# Nanobody variants against a Sulfolobaceae Clan AA aspartic protease

Target, a Clan AA aspartic protease from Sulfolobaceae: MRIRAKINDLEDWFTIDTGFSGEIMVNYEIFDKIPFPTFNAGFVCITENECYAAFGKISTLRILGNEINTVVLWIPQLDENLIGEGALIKLGLVINYKDLNVLDP

Starting nanobody, numbered sequentially along the chain: QVQLQESGGGLVQPGGSLRLSCAASGFTFSSNAMYWVRQAPEKGLEWVSTINNNGGNTYYKDSVKGRFTVSRDNAKNTLYLQMNSLKPEDAAQYYCAKLDDDADNSDYSLDTIFYRGQGTQVTVSS

Here is the predicted structure of the unmutated complex.
Amino acid sequence: MRIRAKINDLEDWFTIDTGFSGEIMVNYEIFDKIPFPTFNAGFVCITENECYAAFGKISTLRILGNEINTVVLWIPQLDENLIGEGALIKLGLVINYKDLNVLDP
Amino acid sequence: QVQLQESGGGLVQPGGSLRLSCAASGFTFSSNAMYWVRQAPEKGLEWVSTINNNGGNTYYKDSVKGRFTVSRDNAKNTLYLQMNSLKPEDAAQYYCAKLDDDADNSDYSLDTIFYRGQGTQVTVSS
């Protein structure tokens, strides 16, 4: 399942991955354009046994008109756009598995 | 042992100013980017400002840009936040913070990535 999300001023498609331990992951194109100093995020696990070195920034995340400040991760080996369930919870959003979409209740 | 101690908070009227200070010890202050974060009652932690290790680059949340100025004095191991034109929505507990070197990979969120002090309260009342 994929949703549109906005990181700072860039909007793109993100895959919802409930196994992702962070709030949001972005590809380098989005990560590079966030006006925040890069920090080392250590190792971030995508699954129980799959962990990677990651870099981090802080940015705004906007989905369906809801906004939070969040930690944005970039994992060079994956270079993907992912959203964890924790970010959806903080935004007050729910996954509708019946219609395969995200709702603002 | 990392220690961060914030001070300078208080009660101010809208449009007023405050200057926050943070005394740092237990780590090499001049090698670390430093952060101001805040938390209002019943709200999550909110990033306010960042300054790099030598003070050459500063970053601000959009809603405070132009009103707040972050600075540091590496000779005194001190971080500052000058807050001008304060608004009621700026009322919060303000924390001086650095990245937590001991953080595990359990939940990479604003709530978990920082080592922060006990904070100083800023109250803005009309």
């Amino acid at each position: 399942m994929r949703i549109r999300a906005k990181i700072n001023d860039l909007e793109d498609w993100f895959t919802i991955d409930t196994g992702f331990s962070g709030e949001i992951m972005v590809n380098y194109e989005i990560f590079d354009k966030i006006p925040f100093p890069t920090f080392n995020a250590g190792f971030v696990c995508i699954t129980e046994n799959e962990c990677y070195a990651a870099f981090g920034k802080i940015s705004t995340l906007r989905i369906l008109g809801n906004e939070i400040n969040t930690v944005v991760l970039w994992i060079p080996q994956l270079d993907e756009n992912l959203i964890g369930e924790g970010a959806l919870i903080k935004l007050g959003l729910v996954i509708n598995y019946k219609d395969l979409n995200v709702l603002d209740p | 042992q990392v220690q961060l101690q914030e001070s300078g908070g208080g009660l101010v009227q809208p449009g007023g100013s405050l200057r926050l200070s943070c005394a740092a010890s237990g780590f090499t202050f001049s090698s670390n980017a430093m952060y101001w974060v805040r938390q209002a009652p019943e709200k999550g932690l909110e990033w306010v400002s960042t300054i790099n290790n030598n003070g050459g680059n500063t970053y601000y949340k959009d809603s405070v840009k132009g009103r707040f100025t972050v600075s540091r004095d590496n000779a005194k191991n001190t971080l500052y936040l000058q807050m001008n034109s304060l608004k009621p929505e700026d009322a919060a507990q303000y924390y001086c913070a650095k990245l937590d070197d001991d953080a595990d990979n359990s939940d990479y969120s604003l709530d978990t990535i920082f080592y922060r002090g006990q904070g100083t309260q800023v109250t803005v009342s009309s």

Every structure and every effect on binding described here is computed, not measured.

## CDR3 and the target's strands

Round 1 tries Asn105→Gly in the nanobody's CDR3, which is predicted to be neutral. Asn105 lies against target Phe43 and hydrogen bonds to its backbone, whereas glycine only grazes the area. Those contacts appear dispensable, and the starting design remains the parent.

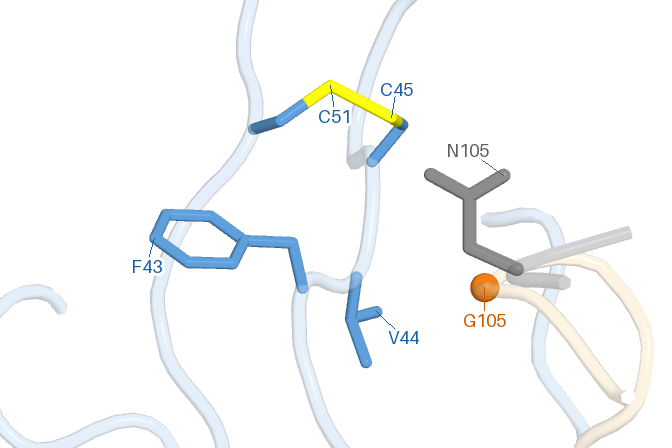
Asn105→Gly, with the old side chain in gray, the new residue in orange, and target Phe43, Val44, Cys45 and Cys51 in blue. Throughout, dashed lines are the polar contacts of just the one model drawn; the discussion ignores those that don't recur across predictions.

In round 2, Ser109→Ile is predicted to be tolerated, without gain. Both side chains rest against target Glu23, a charged neighbor that probably offers little to a larger hydrophobic group. Serine stays.

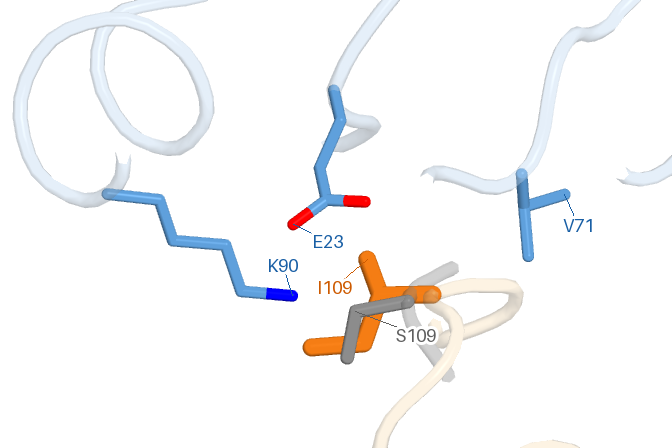
Ser109→Ile beside target Glu23, Val71 and Lys90.

Round 3, Leu99→Ile, is predicted to be beneficial. Either isomer contacts target Phe39, so the shifted branch may simply fit that ring better. Meanwhile, target Ile58 gains contact with binder Tyr35 and largely loses binder Phe114. The Ile99 variant becomes the parent.

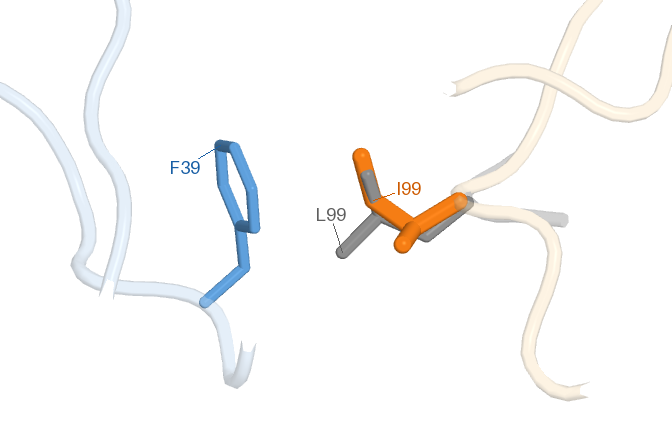
Leu99→Ile next to target Phe39.

Round 4 combines Ser109→Ile/Phe114→Gly and is expected to reduce affinity sharply. In the parent, Ser109 meets target Glu23 and Phe114 only brushes target Ile58; the variant cannot be placed reliably. Since Ile109 is tolerated in round 2, suspicion falls on Gly114, perhaps because the missing ring supports the loop. The parent is kept.

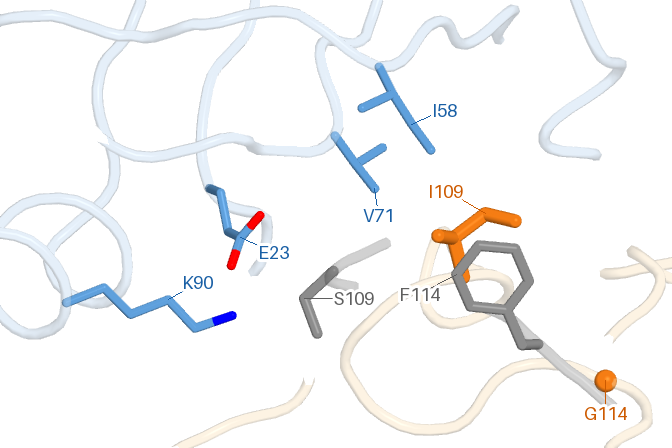
Ser109→Ile/Phe114→Gly laid onto the parent's pose, with target Glu23, Ile58, Val71 and Lys90.

For Tyr108→Phe, in round 5, the predicted effect is neutral. The hydrogen bond to the backbone of target Phe43 disappears, but the ring still sits against target Val44 and Leu73 and also meets Ala41. The ring seems to matter more than its hydroxyl. Tyrosine is retained.

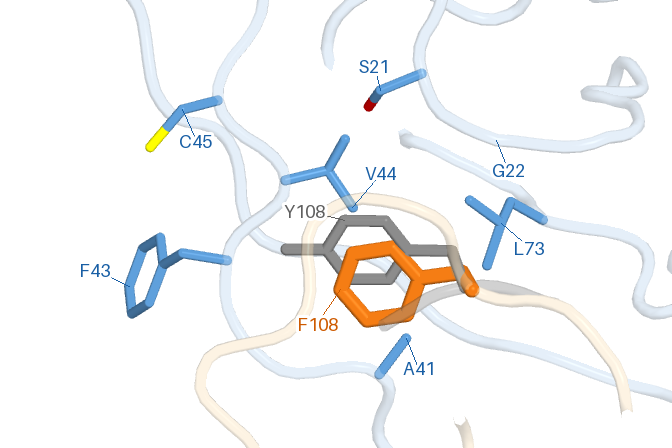
Tyr108→Phe among target Ala41, Phe43, Val44 and Leu73.

## Tyrosines of CDR1 and CDR2, and the middle of CDR3

Round 6 makes Tyr59→Phe in CDR2 and is predicted to be neutral. Both rings cover the target loop of Pro35, Phe36 and Pro37, a nonpolar surface with little apparent use for a hydroxyl. The parent is unchanged.

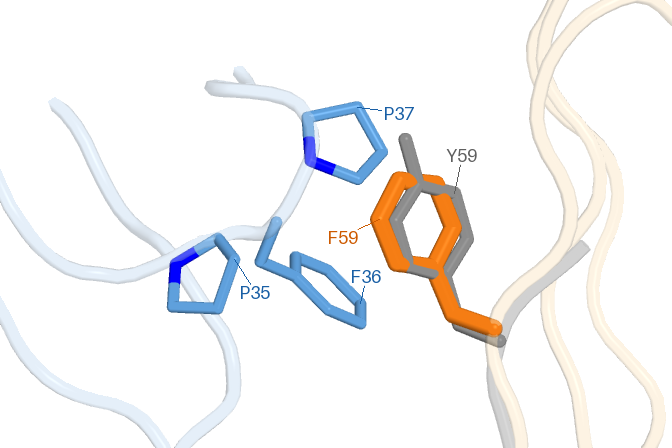
Tyr59→Phe against target Pro35, Phe36 and Pro37.

In round 7, Ser109→Phe/Leu110→Ala is predicted to be deleterious. The nanobody docks differently, with position 109 moving from target Glu23 to Phe43. Leu110 contacts target Ile58 and Val71, while alanine only skims target Ser21 and Gly22. Losing a hydrophobic anchor is a plausible cause, though neither mutation is tested alone. Both are dropped.

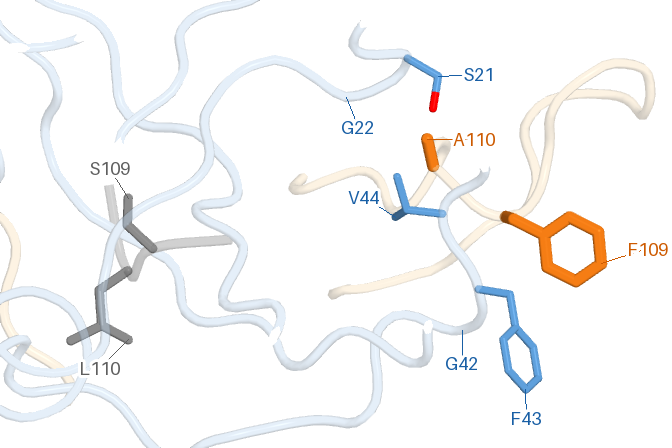
Ser109→Phe/Leu110→Ala with the parent laid onto the new pose, near target Ser21, Gly22 and Phe43.

Round 8, Leu110→Tyr/Asp111→Ser, is predicted to destabilize the complex. The leucine's contacts with target Ile58 and Val71 vanish, as does the aspartate's salt bridge to target Lys90. The binding orientation changes, and neither new residue holds a lasting contact. Either loss could be responsible, and the parent stands.

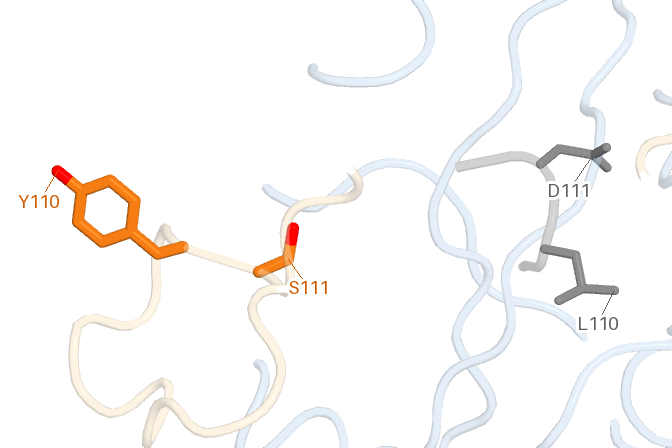
Leu110→Tyr/Asp111→Ser with the parent laid onto the new pose and no target residue near enough to draw.

Round 9 pairs Tyr35→Asn/Ser109→Pro, and the predicted effect is strongly negative. In the parent, CDR1's Tyr35 lies against target Phe36 and Ile58, and Ser109 against target Glu23; the variant yields no trustworthy arrangement. Asparagine may leave hydrophobic surface uncovered, or proline may distort CDR3. Neither is carried forward.

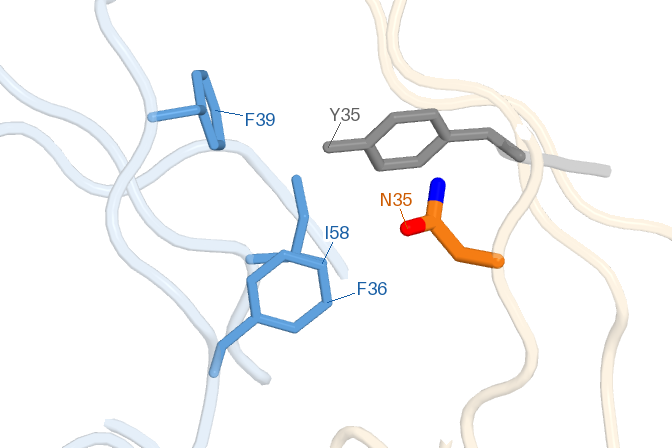
Tyr35→Asn with target Phe36, Phe39 and Ile58.

In round 10, Asp100→Asn/Ala103→Leu is expected to enhance affinity. Position 100 has no consistent contact either way, but Leu103 reaches target Phe39 and Ala41, which alanine does not. Binder Asp104 also settles against target Phe43 and hydrogen bonds to its backbone. Binder Ser109 leaves target Glu23, and the salt bridge to target Lys90 is lost. Added hydrophobic burial may outweigh these losses, although this round cannot apportion credit. Both mutations enter the parent.

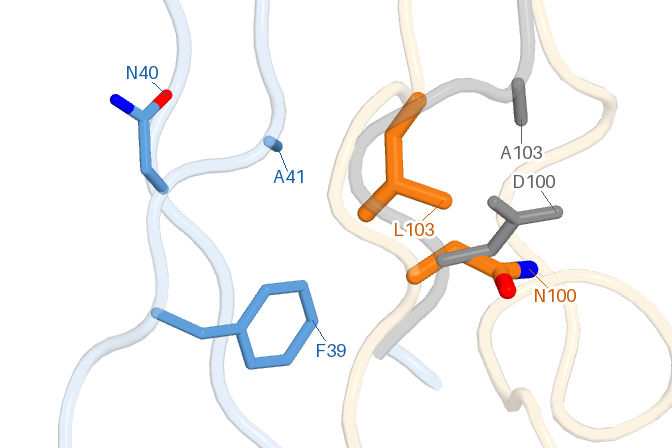
Asp100→Asn/Ala103→Leu with target Phe39, Asn40 and Ala41.

## CDR2 and the target's Pro35–Pro37 loop

Tyr59→Leu, in round 11, is predicted to be damaging. Tyrosine spans target Pro35, Phe36 and Pro37, but leucine reaches only Phe36, and binder Thr50 loses its hold on the same loop. New contacts elsewhere, including binder Asn105 with target Cys45, apparently do not compensate. Tyr59 stays.

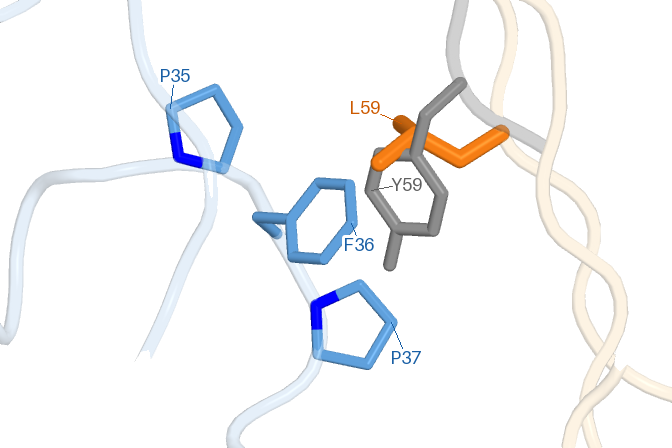
Tyr59→Leu beside target Pro35, Phe36 and Pro37.

Round 12 tries Tyr59→Val, which is expected to reduce affinity greatly. Valine likewise touches only target Phe36, which now loses binder Tyr35 and Thr50. With phenylalanine tolerated and leucine not, the inference is that this loop favors a broad aromatic face, a common partner for proline rings. The parent is kept.

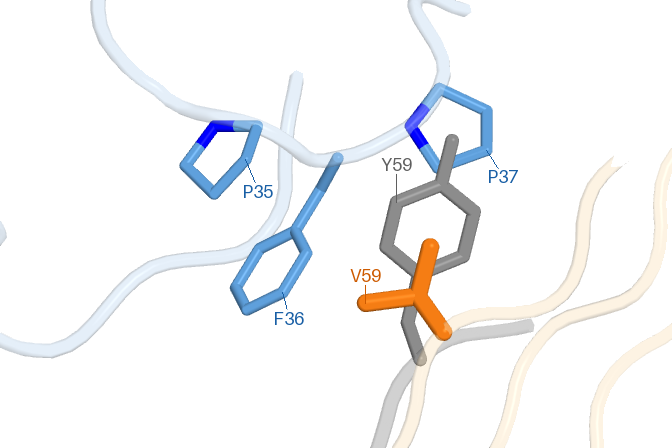
Tyr59→Val beside target Pro35, Phe36 and Pro37.

## Around target Phe39, Phe43 and Val71

Round 13, Asp104→Gln/Tyr108→Phe, is predicted to be tolerated. Gln104 gives up the aspartate's contacts with target Phe43. Phe108 loses the hydrogen bonds to the target backbone at Ala41 and Phe43 but stays against Gly22, Ala41, Val44 and Leu73. These polar bonds seem to add little net benefit, perhaps because water satisfies the same groups. Neither mutation is adopted.

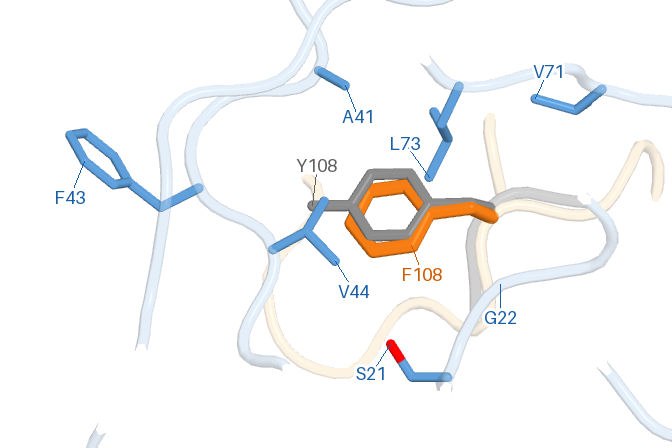
Tyr108→Phe among target Gly22, Ala41, Phe43, Val44 and Leu73.

In round 14, Ile113→Phe is predicted to be severely deleterious. Isoleucine nestles against target Phe39 and Val71, while the variant has no dependable placement. A rigid, larger ring probably overfills this space, so hydrophobicity alone seems insufficient. Ile113 remains.

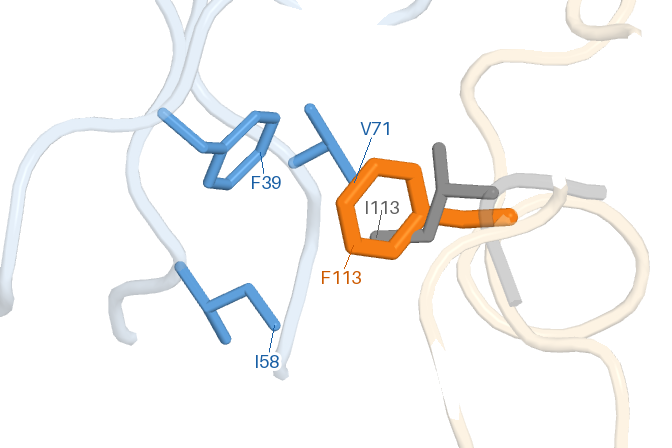
Ile113→Phe with target Phe39, Ile58 and Val71.

For Ser106→Ile, in round 15, the predicted effect is neutral. Either residue merely grazes target Ser21, leaving little for isoleucine to bury. Binder Asn105 and Ser109 pick up contacts with target Cys45 and Glu23, respectively, without evident benefit. The parent stands.

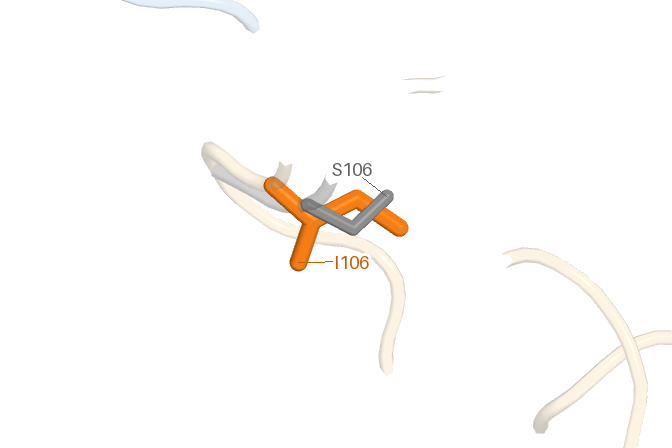
Ser106→Ile, with no target residue close enough to draw.

Round 16 makes the reversion Leu103→Ala, which is expected to reduce affinity. Contact with target Phe39 and Ala41 is lost at this position, binder Asp104 leaves target Phe43, and binder Asp111 approaches the like-charged target Glu23. Because Asn100 is still present, this isolates a contribution from Leu103, probably through nonpolar burial. Leucine is retained.

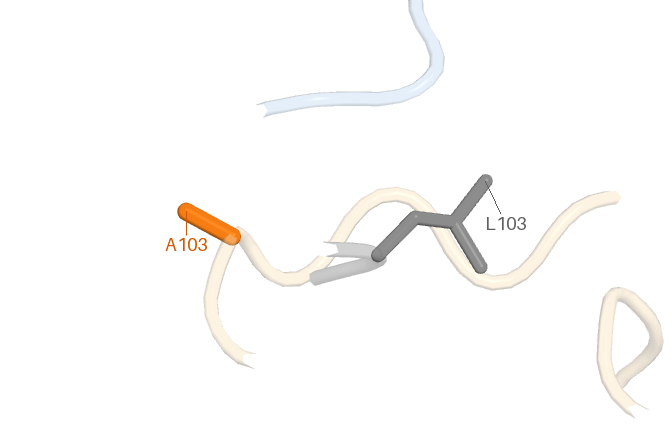
Leu103→Ala with the parent laid onto the new pose and no target residue within drawing range.

Round 17, Tyr59→Ile/Asn105→Trp, is predicted to destabilize the complex markedly. Ile59 keeps target Pro35 and Phe36 but misses Pro37. Position 105 trades a main-chain hydrogen bond with target Phe43 for contact with Phe39, while binder Leu103 loses target Phe39 and Ala41. The missing ring at 59 fits earlier rounds, and tryptophan may also displace Leu103, but the two effects cannot be separated. Both mutations are dropped.

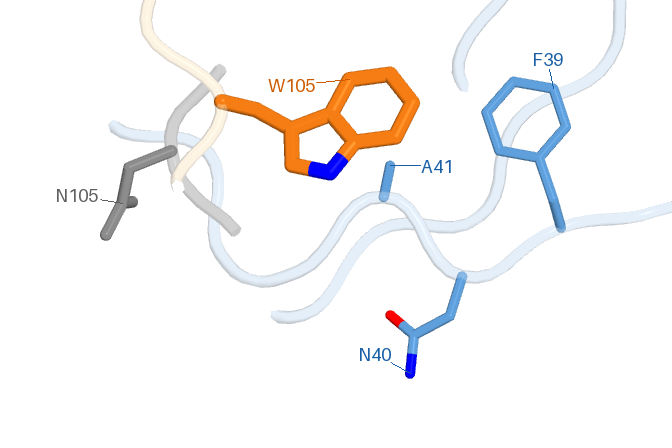
Asn105→Trp with the parent laid onto the new pose, near target Phe39, Asn40 and Ala41.

In round 18, Leu110→Val is predicted to be highly damaging. Leucine bridges target Ile58 and Val71; valine keeps Ile58 but meets Asn69 and Thr70 in place of Val71. The nanobody shifts, forming framework hydrogen bonds to target Glu67 and Asn69, while binder Tyr35 and Trp47 come off target Ile58. Leucine's extra reach seems to keep the surfaces aligned, and it stays.

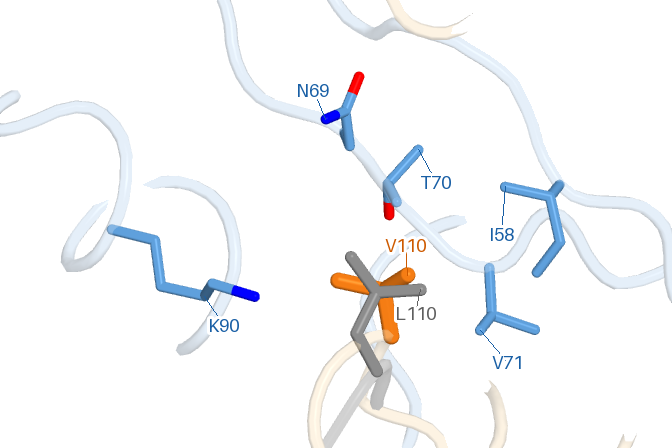
Leu110→Val with target Ile58, Asn69, Thr70, Val71 and Lys90.

## The interface as a whole

The best design is the round 10 parent, carrying Leu99→Ile/Asp100→Asn/Ala103→Leu. It is predicted to bind far better than the start, with moderate confidence in the modelled interface.

Its sequence: QVQLQESGGGLVQPGGSLRLSCAASGFTFSSNAMYWVRQAPEKGLEWVSTINNNGGNTYYKDSVKGRFTVSRDNAKNTLYLQMNSLKPEDAAQYYCAKINDDLDNSDYSLDTIFYRGQGTQVTVSS

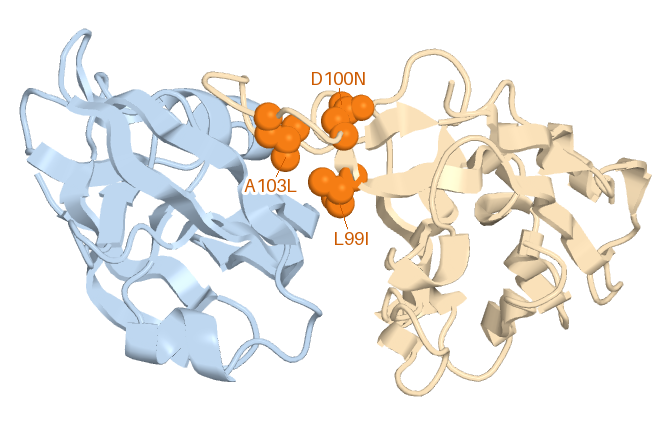
The whole complex, with the target in pale blue, the nanobody in pale orange, and side chains that differ from the start as orange spheres.

The predictions favor closely fitted nonpolar side chains. Binder Ile99, Leu103 and Ile113 gather around target Phe39, and binder Leu110 spans target Ile58 and Val71. Binder position 59 calls for an aromatic ring over the target's Pro35–Pro37 loop, and either tyrosine or phenylalanine serves both there and at 108. Binder Tyr35, Trp47 and Thr50 complete the cover of target Phe36, though none is tested alone.

The predictions disfavor aliphatic residues at binder position 59, shorter side chains at 103 or 110, and a ring at 113. Replacing Phe114 with glycine also looks risky, despite its marginal contact. Added hydrophobic bulk at 106 or 109 brings no predicted gain, and the side-chain hydrogen bonds from 104, 105 and 108 appear expendable. Against this target, the predictions reward the size and shape of the hydrophobic contacts most.